# Side-chain changes in a nanobody designed against a DUF465 protein

Target, a DUF465 domain-containing protein from Rhodanobacteraceae: MFEEHEKDVESLMQSNSEFRALYYKHRELDSKVHDAEIGVLPIDDVTLHNLKKEKLWAKEKLLQMWAAQGSPPPAA

Starting nanobody (VHH): QVQLVESGGGLVQPGGSLRLSCAASGSDFKYSIYGWYRQAPGKQRELVAHILNEANIKYADSVKGRFTISRDNAKNTVYLQMNSLKPEDTAVYYCNEVDLAAILFGGPGSGGYGSWGQGTQVTVSS

A model of the two together, with the target as the first chain:
Amino acid sequence: MFEEHEKDVESLMQSNSEFRALYYKHRELDSKVHDAEIGVLPIDDVTLHNLKKEKLWAKEKLLQMWAAQGSPPPAA
Amino acid sequence: QVQLVESGGGLVQPGGSLRLSCAASGSDFKYSIYGWYRQAPGKQRELVAHILNEANIKYADSVKGRFTISRDNAKNTVYLQMNSLKPEDTAVYYCNEVDLAAILFGGPGSGGYGSWGQGTQVTVSS
Repeated sequence: MFEEHEKDVESLMQSNSEFRALYYKHRELDSKVHDAEIGVLPIDDVTLHNLKKEKLWAKEKLLQMWAAQGSPPPAA
Repeated sequence: QVQLVESGGGLVQPGGSLRLSCAASGSDFKYSIYGWYRQAPGKQRELVAHILNEANIKYADSVKGRFTISRDNAKNTVYLQMNSLKPEDTAVYYCNEVDLAAILFGGPGSGGYGSWGQGTQVTVSS
């Protein structure tokens, strides 16, 4: 039963404009990488490589932002 | 591929204690939600507890105050400390892993509930 996790994502989407913007950027990158890999979007290998790197960075940042959501504040 | 190996099950008297372990391999342990589920004969599998980090833990109402979930990131292992065991706790206990990325990017109805172990039997009987 994972419904609360989906609600946590929805709450973060509403309350954190940076998270929301990066989430949609990741979706855009994912779509472009997919289209390039199946031959629908004609781009060169360097451009595709850079898109994949940007997608990975966005993914990692989103995961970091979510994992930090419930953390207690630092003692200091 | 994520692989999960449960251990620590067995036969115990009512009021006794057991500690279940789940060794995980092949996962990004940092961004995974681990859970313990159980299934008694003739019943559906039900959540017992899950954990992302120390600030993000949930228990089923039936086990609150008796069971404690924890994780050791250095050993890639998740534990379920079960105290004050009752005959109603008799079940096969399964470890489960869900990647946060699957939740974020899979969307509603993606069908993925992550990886499951083979289970470990817990029997509470005199």

Residues were numbered sequentially along each chain, not by an antibody scheme. No experiments were performed, and all structures and effects on binding were computational predictions.

The site was mostly helical. In the starting design, the binder's CDR3 covered a largely hydrophobic surface: V98 and Y113 lay against target F2, L100 against target W66, and I103 against target H5 and W66. Binder L104 met target V9, F19 and W66, and binder F105 met target Y23, H26, K59 and L62.

In CDR1, Y31 rested on target L63, Q64 and A67, and I33 on target H5. In CDR2, H50 and K58 made polar contacts with target E4, while L52 and N53 engaged target A67. Each candidate was made from, and compared with, the best design at that point, termed the parent.

## Candidate 1: I33L and I103A

I33L with I103A weakened predicted binding. In the parent, both isoleucines contacted target H5, and I103 also reached target W66. The candidate could not be placed reliably on the target. Alanine probably left these rings less covered, although the altered branching at binder position 33 may also have mattered.

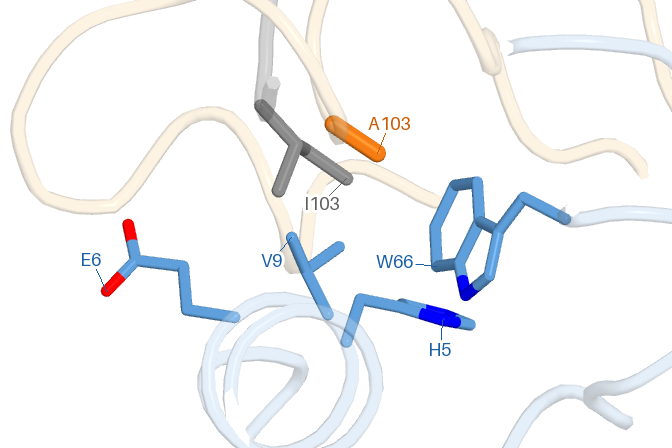
Binder change I103A near target H5, E6, V9 and W66, with the old side chain in gray, the new one in orange and target residues in blue. These views use one predicted model apiece and draw its polar contacts as dashes; a bond that most other predictions lack is treated as absent in the text.

## Candidate 2: H50I

With H50I on the binder, computed binding fell relative to the parent. This CDR2 histidine had formed a hydrogen bond with target E4, and no dependable complex was obtained without it. An isoleucine side chain cannot form that bond and was probably a poor neighbor for the carboxylate.

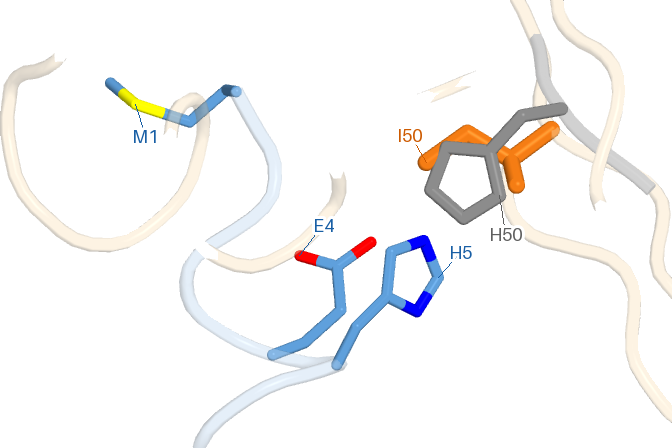
H50I, overlaid on the parent's pose, near target M1, E4 and H5.

## Candidate 3: L100F

In the presence of L100F, modelled binding appeared diminished. The CDR3 leucine had rested against target W66, whereas the variant's placement was uncertain. Since phenylalanine is also hydrophobic, the bulk and rigidity of its ring were the likelier problem.

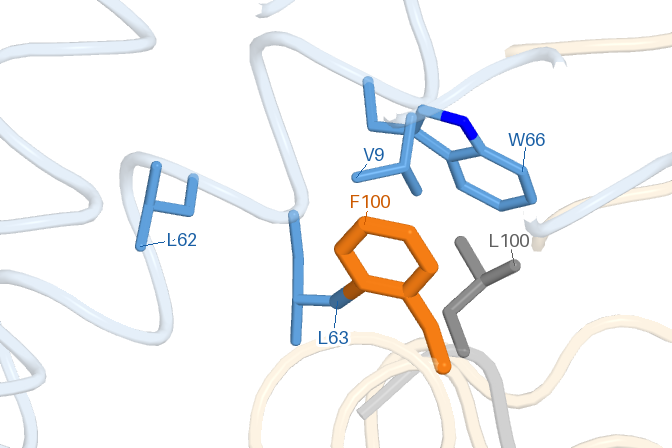
L100F near target V9, L62, L63 and W66.

## Candidate 4: K58R and Y113L

Applied to the parent, K58R with Y113L was predicted to be about neutral, and the starting design remained the parent. In CDR2, the lysine's salt bridge to target E4 gave way to glancing arginine contacts with target E4 and D8. In CDR3, leucine only grazed target F2, where tyrosine had packed. Neither original contact seemed essential.

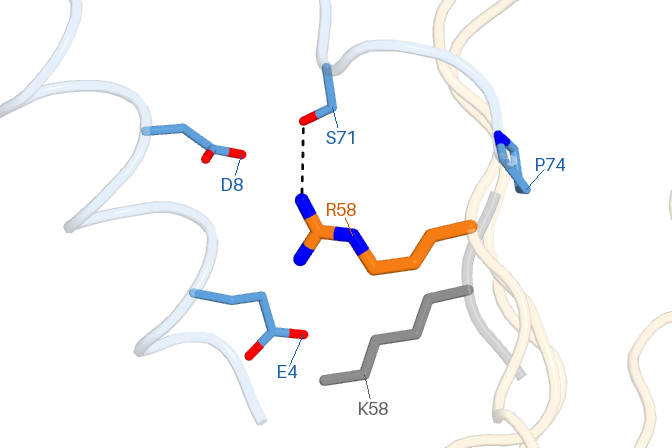
K58R near target E4, D8, S71 and P74.

## Candidate 5: L100M and Y113I

L100M with Y113I improved predicted binding, and this candidate became the parent. Binder M100 kept the contact with target W66 and extended to A67, while binder I113 retained little of the tyrosine's contact with target F2. Elsewhere on the binder, I33 gained target W66 and I103 gained target E6, but K58 lost its salt bridge to target E4 and F105 its packing with target Y23.

Flexible, unbranched methionine may have followed this surface better than leucine or phenylalanine, although neither change was tested alone.

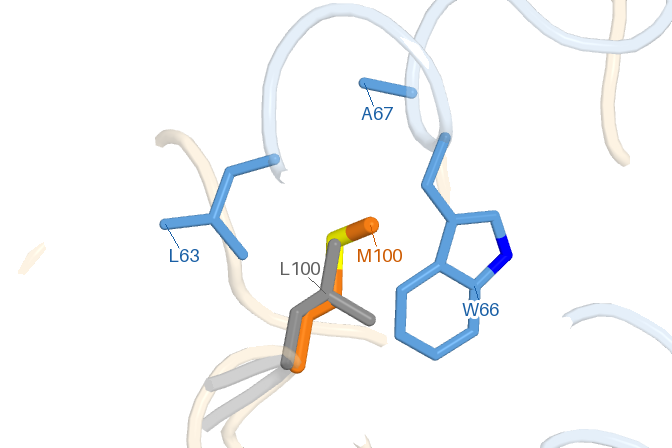
L100M near target L63, W66 and A67.

## Candidate 6: I33M

With I33M on the binder, predicted binding dropped below that of the parent. Isoleucine had contacted target H5 and W66, but methionine kept only H5. Binder I103 also lost target E6, while binder A101 and F105 gained target L63. In this parent, the lost packing apparently outweighed the gains.

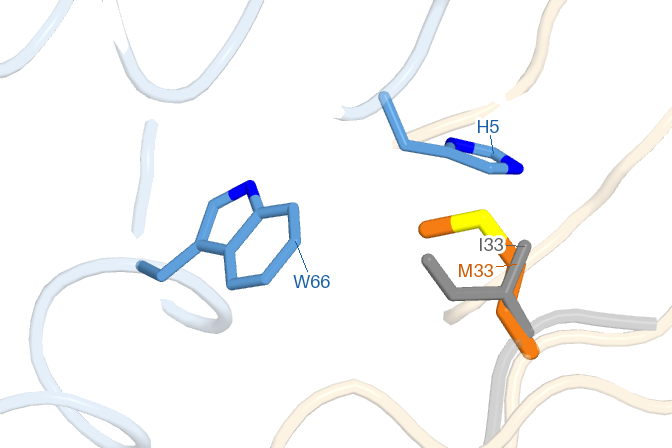
I33M near target H5 and W66.

## Candidate 7: L52F and F105L

In the presence of L52F and F105L, computed binding appeared greatly diminished. Binder L52 had sat on target A67, and binder F105 on target H26, K59 and L62. No reliable arrangement emerged for the variant. The added ring may have crowded CDR2, and the removed ring may have left the CDR3 site underfilled.

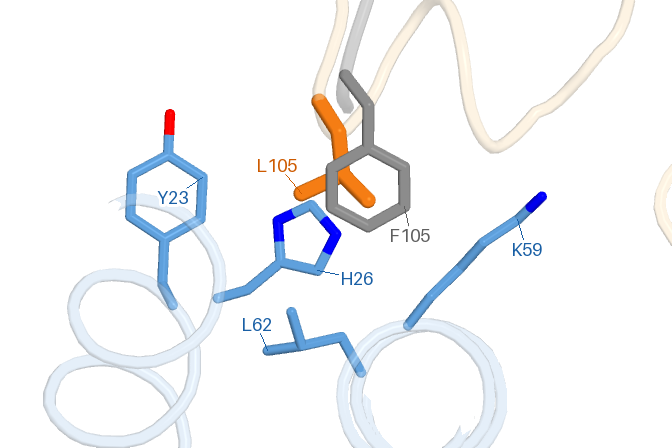
F105L near target Y23, H26, K59 and L62.

## Candidate 8: K58R and L104T

Applied to the parent, K58R with L104T strongly disfavored predicted binding and left the complex poorly defined. Binder K58 had only brushed target E4, whereas binder L104 had nestled among target V9, L62, L63 and W66. Small, polar threonine in that hydrophobic pocket was the likelier cause, since K58R had been tolerated in candidate 4, albeit in another background.

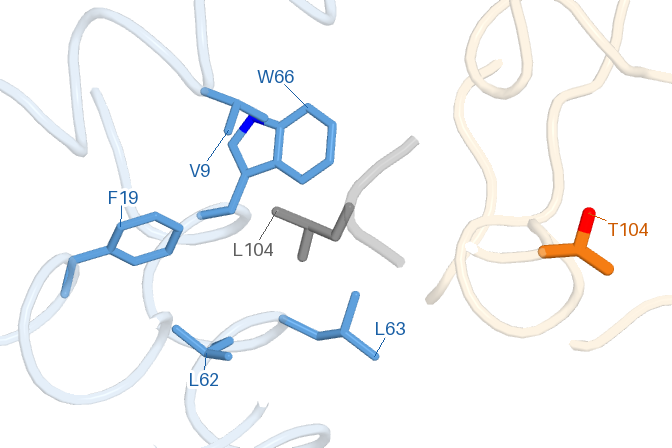
L104T, overlaid on the parent's pose, near target V9, F19, L62, L63 and W66.

## Candidate 9: Y31W and I33L

Y31W with I33L sharply weakened predicted binding. In CDR1, Y31 had lain along target L63, Q64 and A67, and I33 against target H5 and W66. The new contacts could not be established. Tryptophan may have been too large for this helix face, but I33L could also have been responsible.

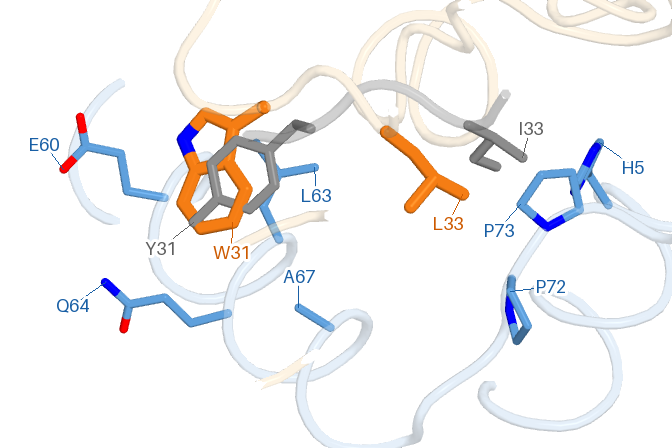
Y31W and I33L near target H5, E60, L63, Q64, A67, P72 and P73.

## Candidate 10: I33L and F105H

With I33L and F105H on the binder, modelled binding fell far below that of the parent. The original residues had contacted target H5 and W66, and target H26, K59 and L62, respectively. The variant had no well-supported placement. Histidine is smaller and more polar than phenylalanine and may have packed less well, but its effect was inseparable from that of I33L.

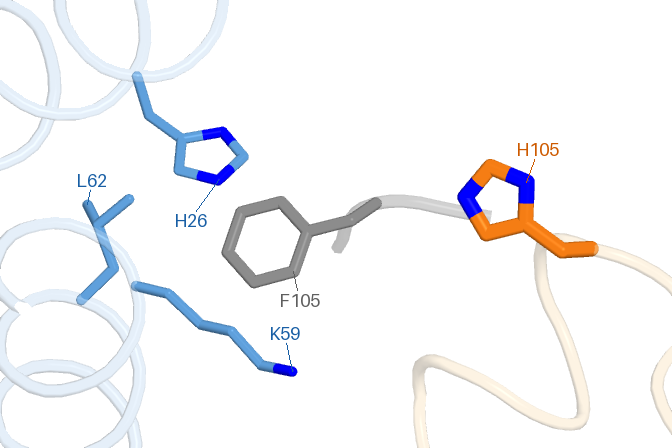
F105H, overlaid on the parent's pose, near target H26, K59 and L62.

## Candidate 11: N96W and A101V

In the presence of N96W and A101V, predicted binding appeared much reduced. In CDR3, N96 had rested on target F2, and A101 had lightly touched target K59 and L63. Both changes added bulk, possibly more than the loop could accommodate, but the structure was too uncertain to show this.

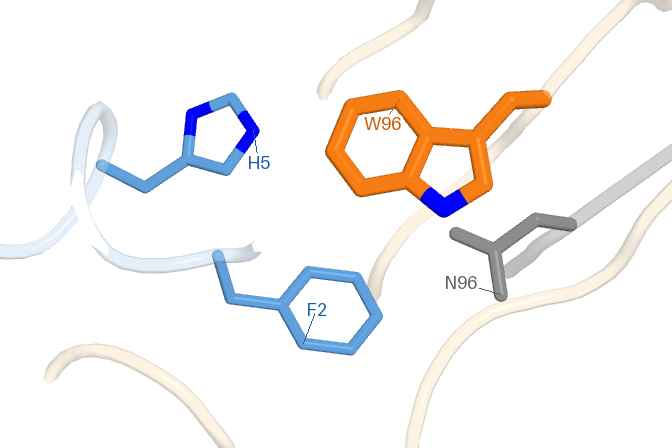
N96W near target F2 and H5.

## Candidate 12: N53G and F105Y

Applied to the parent, N53G with F105Y heavily disfavored computed binding. Glycine removed the CDR2 hydrogen bond to the backbone of target A67. Binder Y105 packed with target Y23 and H26 and hydrogen-bonded to the latter, but gave up target K59 and L62. Binder L52 gained target W66, and binder M100 gained target L63.

The new contacts evidently did not compensate. The lost backbone bond, a more flexible CDR2 or the ring's altered packing could each have contributed.

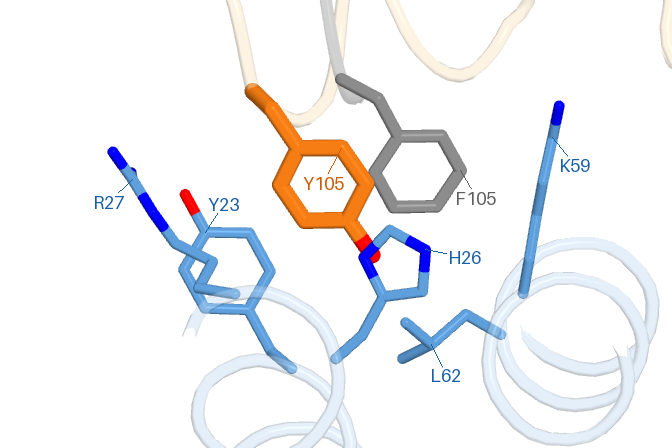
F105Y near target Y23, H26, R27, K59 and L62.

## Candidate 13: L52F

L52F alone greatly weakened predicted binding. The CDR2 leucine had contacted target A67, and no trustworthy complex was found with phenylalanine. A rigid ring probably fitted poorly at this helix end. Because L52F sufficed for a large loss, candidate 7 said little about F105L.

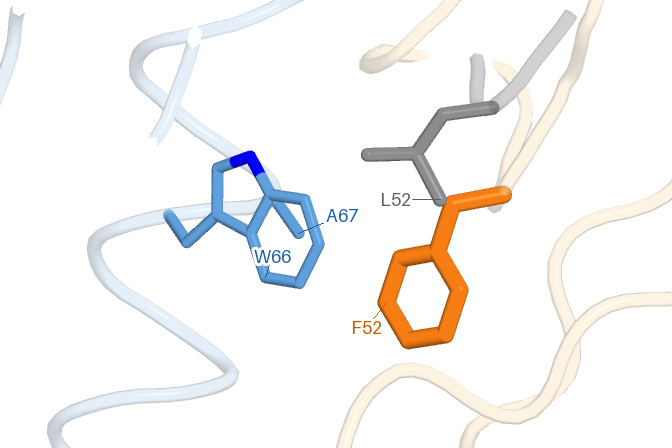
L52F near target W66 and A67.

## Candidate 14: Y31V and N56T

With Y31V and N56T on the binder, expected binding was far lower than for the parent, and the binder's position was unresolved. Its Y31 had covered target L63, Q64 and A67, while its N56 had only skimmed target W66 and Q69. Valine probably could not span the tyrosine's patch, though an effect of N56T on CDR2 was not excluded.

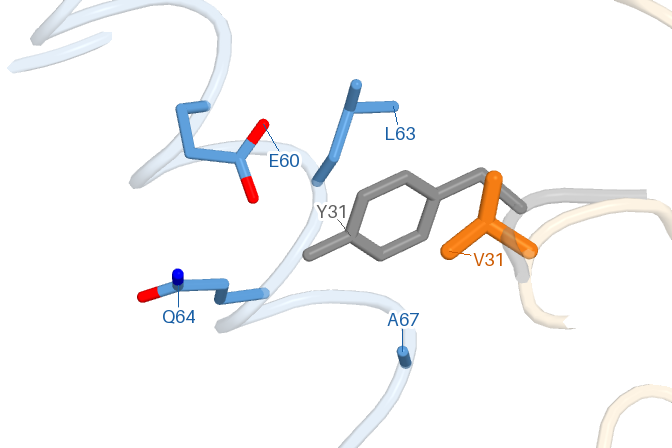
Y31V, overlaid on the parent's pose, near target E60, L63, Q64 and A67.

## Candidate 15: K58L and L104E

In the presence of K58L and L104E, modelled binding appeared severely diminished, with no convincing bound arrangement. K58L removed a positive charge near target E4. L104E put a carboxylate where leucine had met target V9, L62, L63 and W66, and burying that charge was plausibly the greater cost.

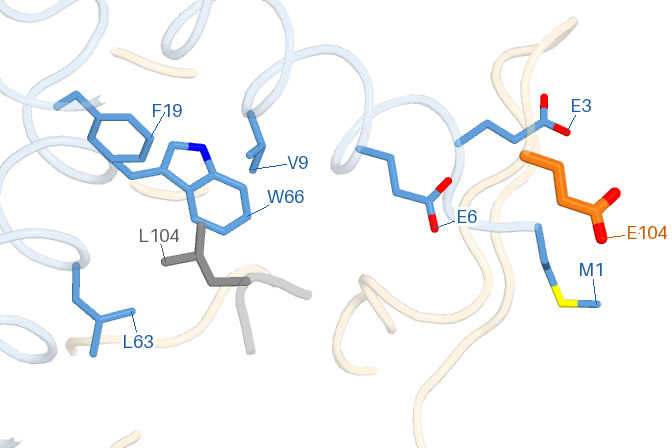
L104E, overlaid on the parent's pose, with target M1, E3, E6, V9, F19, L63 and W66.

## Candidate 16: Y31N and L104N

Applied to the parent, Y31N with L104N strongly disfavored predicted binding. Small amides replaced the ring on target L63, Q64 and A67 and the leucine in the pocket beside target V9. Their contacts could not be assigned. As in candidates 8 and 15, the result suggested a need for hydrophobicity at binder position 104, but a second change was again present.

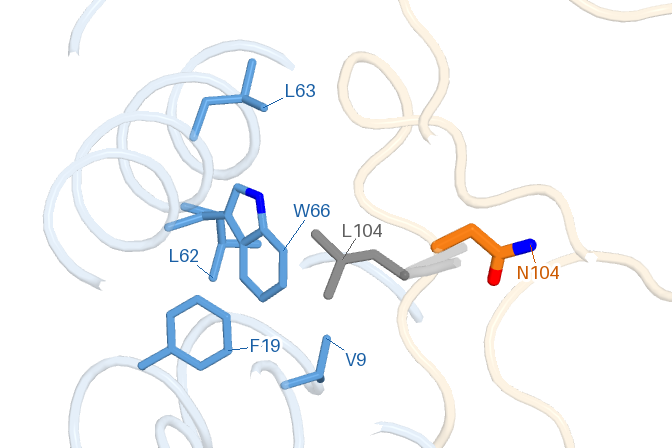
L104N near target V9, F19, L62, L63 and W66.

## Candidate 17: L52K and D99S

L52K with D99S improved predicted binding, and both changes were carried forward. Where leucine had simply rested on target A67, binder K52 formed a salt bridge with target D8 and hydrogen bonds to the target's W66 and Q69 backbone and Q69 side chain. Elsewhere on the binder, N53 gained a bond to the target Q69 backbone, K58 recovered its salt bridge with target E4, F105 gained target L63, and N96 lost target F2.

Slender lysine apparently reached polar partners that neither leucine nor phenylalanine could satisfy. Binder position 99 made no persistent target contact before or after, but D99S may have acted indirectly through CDR3.

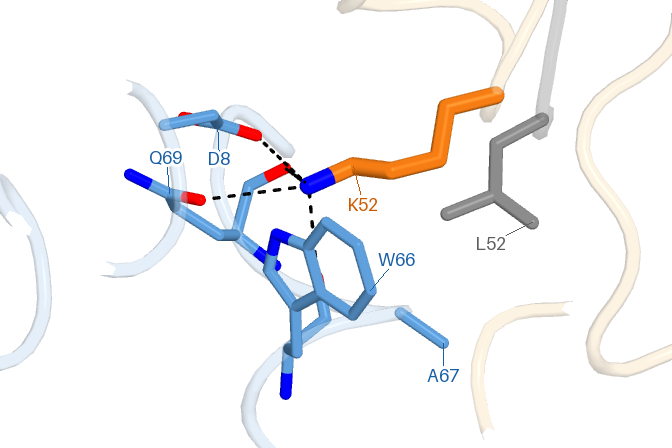
L52K near target D8, W66, A67 and Q69.

## Candidate 18: I33M

With I33M on the binder, computed binding rose, and this candidate became the parent. Like isoleucine, methionine now contacted both target H5 and W66. Binder K52 added packing on target W66 and A67, and binder A55 gained a backbone-to-backbone hydrogen bond with target S71, while binder H50 lost its bond to target E4.

The same change had lowered predicted binding in candidate 6, where it lost target W66. The intervening L52K and D99S changes may have seated the binder so that methionine could reach both rings.

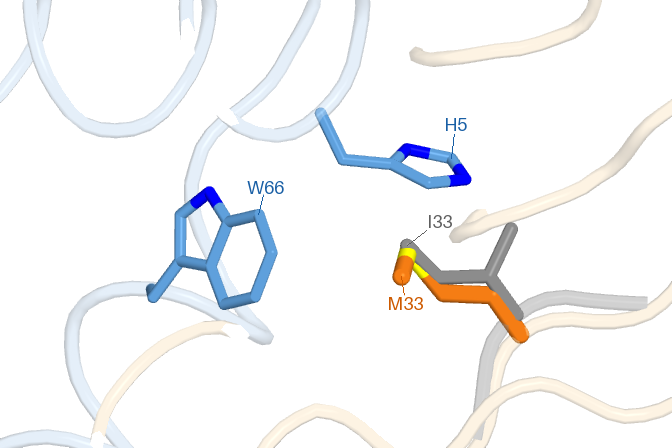
I33M beside target H5 and W66.

## Candidate 19: A55S and G111R

In the presence of A55S and G111R, predicted binding appeared essentially unaffected, and the parent was retained. Binder S55 kept alanine's hydrogen bonds to target S71, consistent with their use of the binder's backbone. In CDR3, R111 packed against target F2 and formed a salt bridge with target E6, where glycine had made no lasting contact. The contacts did not explain why this brought no gain.

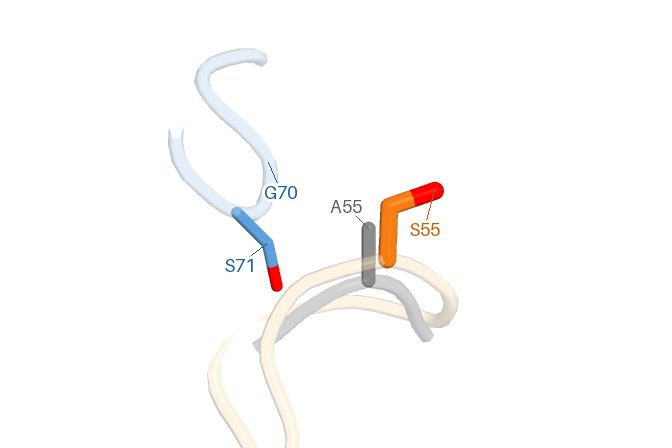
A55S near target G70 and S71.

## Final design: I33M, L52K, D99S, L100M and Y113I

Candidate 18 was the best design overall and was predicted to bind far better than the starting nanobody, with a confidently modelled interface.

Final sequence: QVQLVESGGGLVQPGGSLRLSCAASGSDFKYSMYGWYRQAPGKQRELVAHIKNEANIKYADSVKGRFTISRDNAKNTVYLQMNSLKPEDTAVYYCNEVSMAAILFGGPGSGGIGSWGQGTQVTVSS

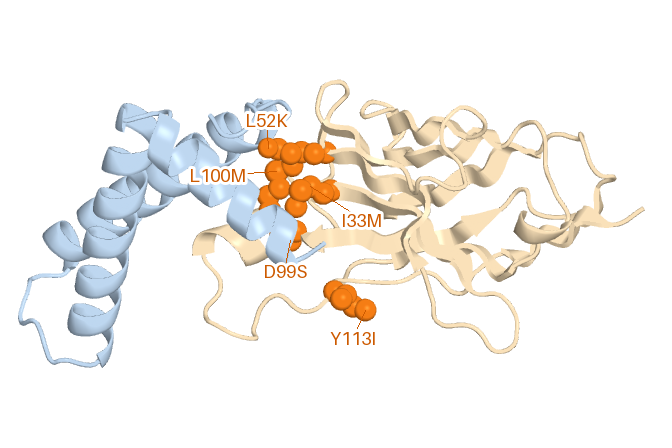
The final complex, with the target in pale blue, the binder in pale orange and side chains that differ from the start as orange spheres.

## What the predictions favored against this target

The predictions favored hydrophobic coverage of target W66 and its neighbors by binder M33, M100, I103 and L104, with methionine preferred at position 33 only once K52 and S99 were present. Two binder aromatics flanked this core: Y31 lay along target E60, L63, Q64 and A67, and F105 against target H26, K59, L62 and L63.

At the rim, the favored CDR2 was polar. Its K52 linked target D8 to the backbone of target W66 and Q69, its N53 bonded to the backbone of target A67 and Q69, and its A55 backbone paired with target S71. Binder positions 55, 58, 111 and 113 tolerated some side-chain variation.

The clearest changes to avoid on the binder, each tested alone, were phenylalanine at 52 or 100 and isoleucine at 50. Paired changes argued less directly against polar or charged residues at 104, replacing Y31 or F105, leucine at 33, truncating N53 or I103, and enlarging N96 or A101. Overall, the predictions favored flexible nonpolar side chains around target W66, retained aromatics on the flanks, and a long, positively charged side chain near target D8.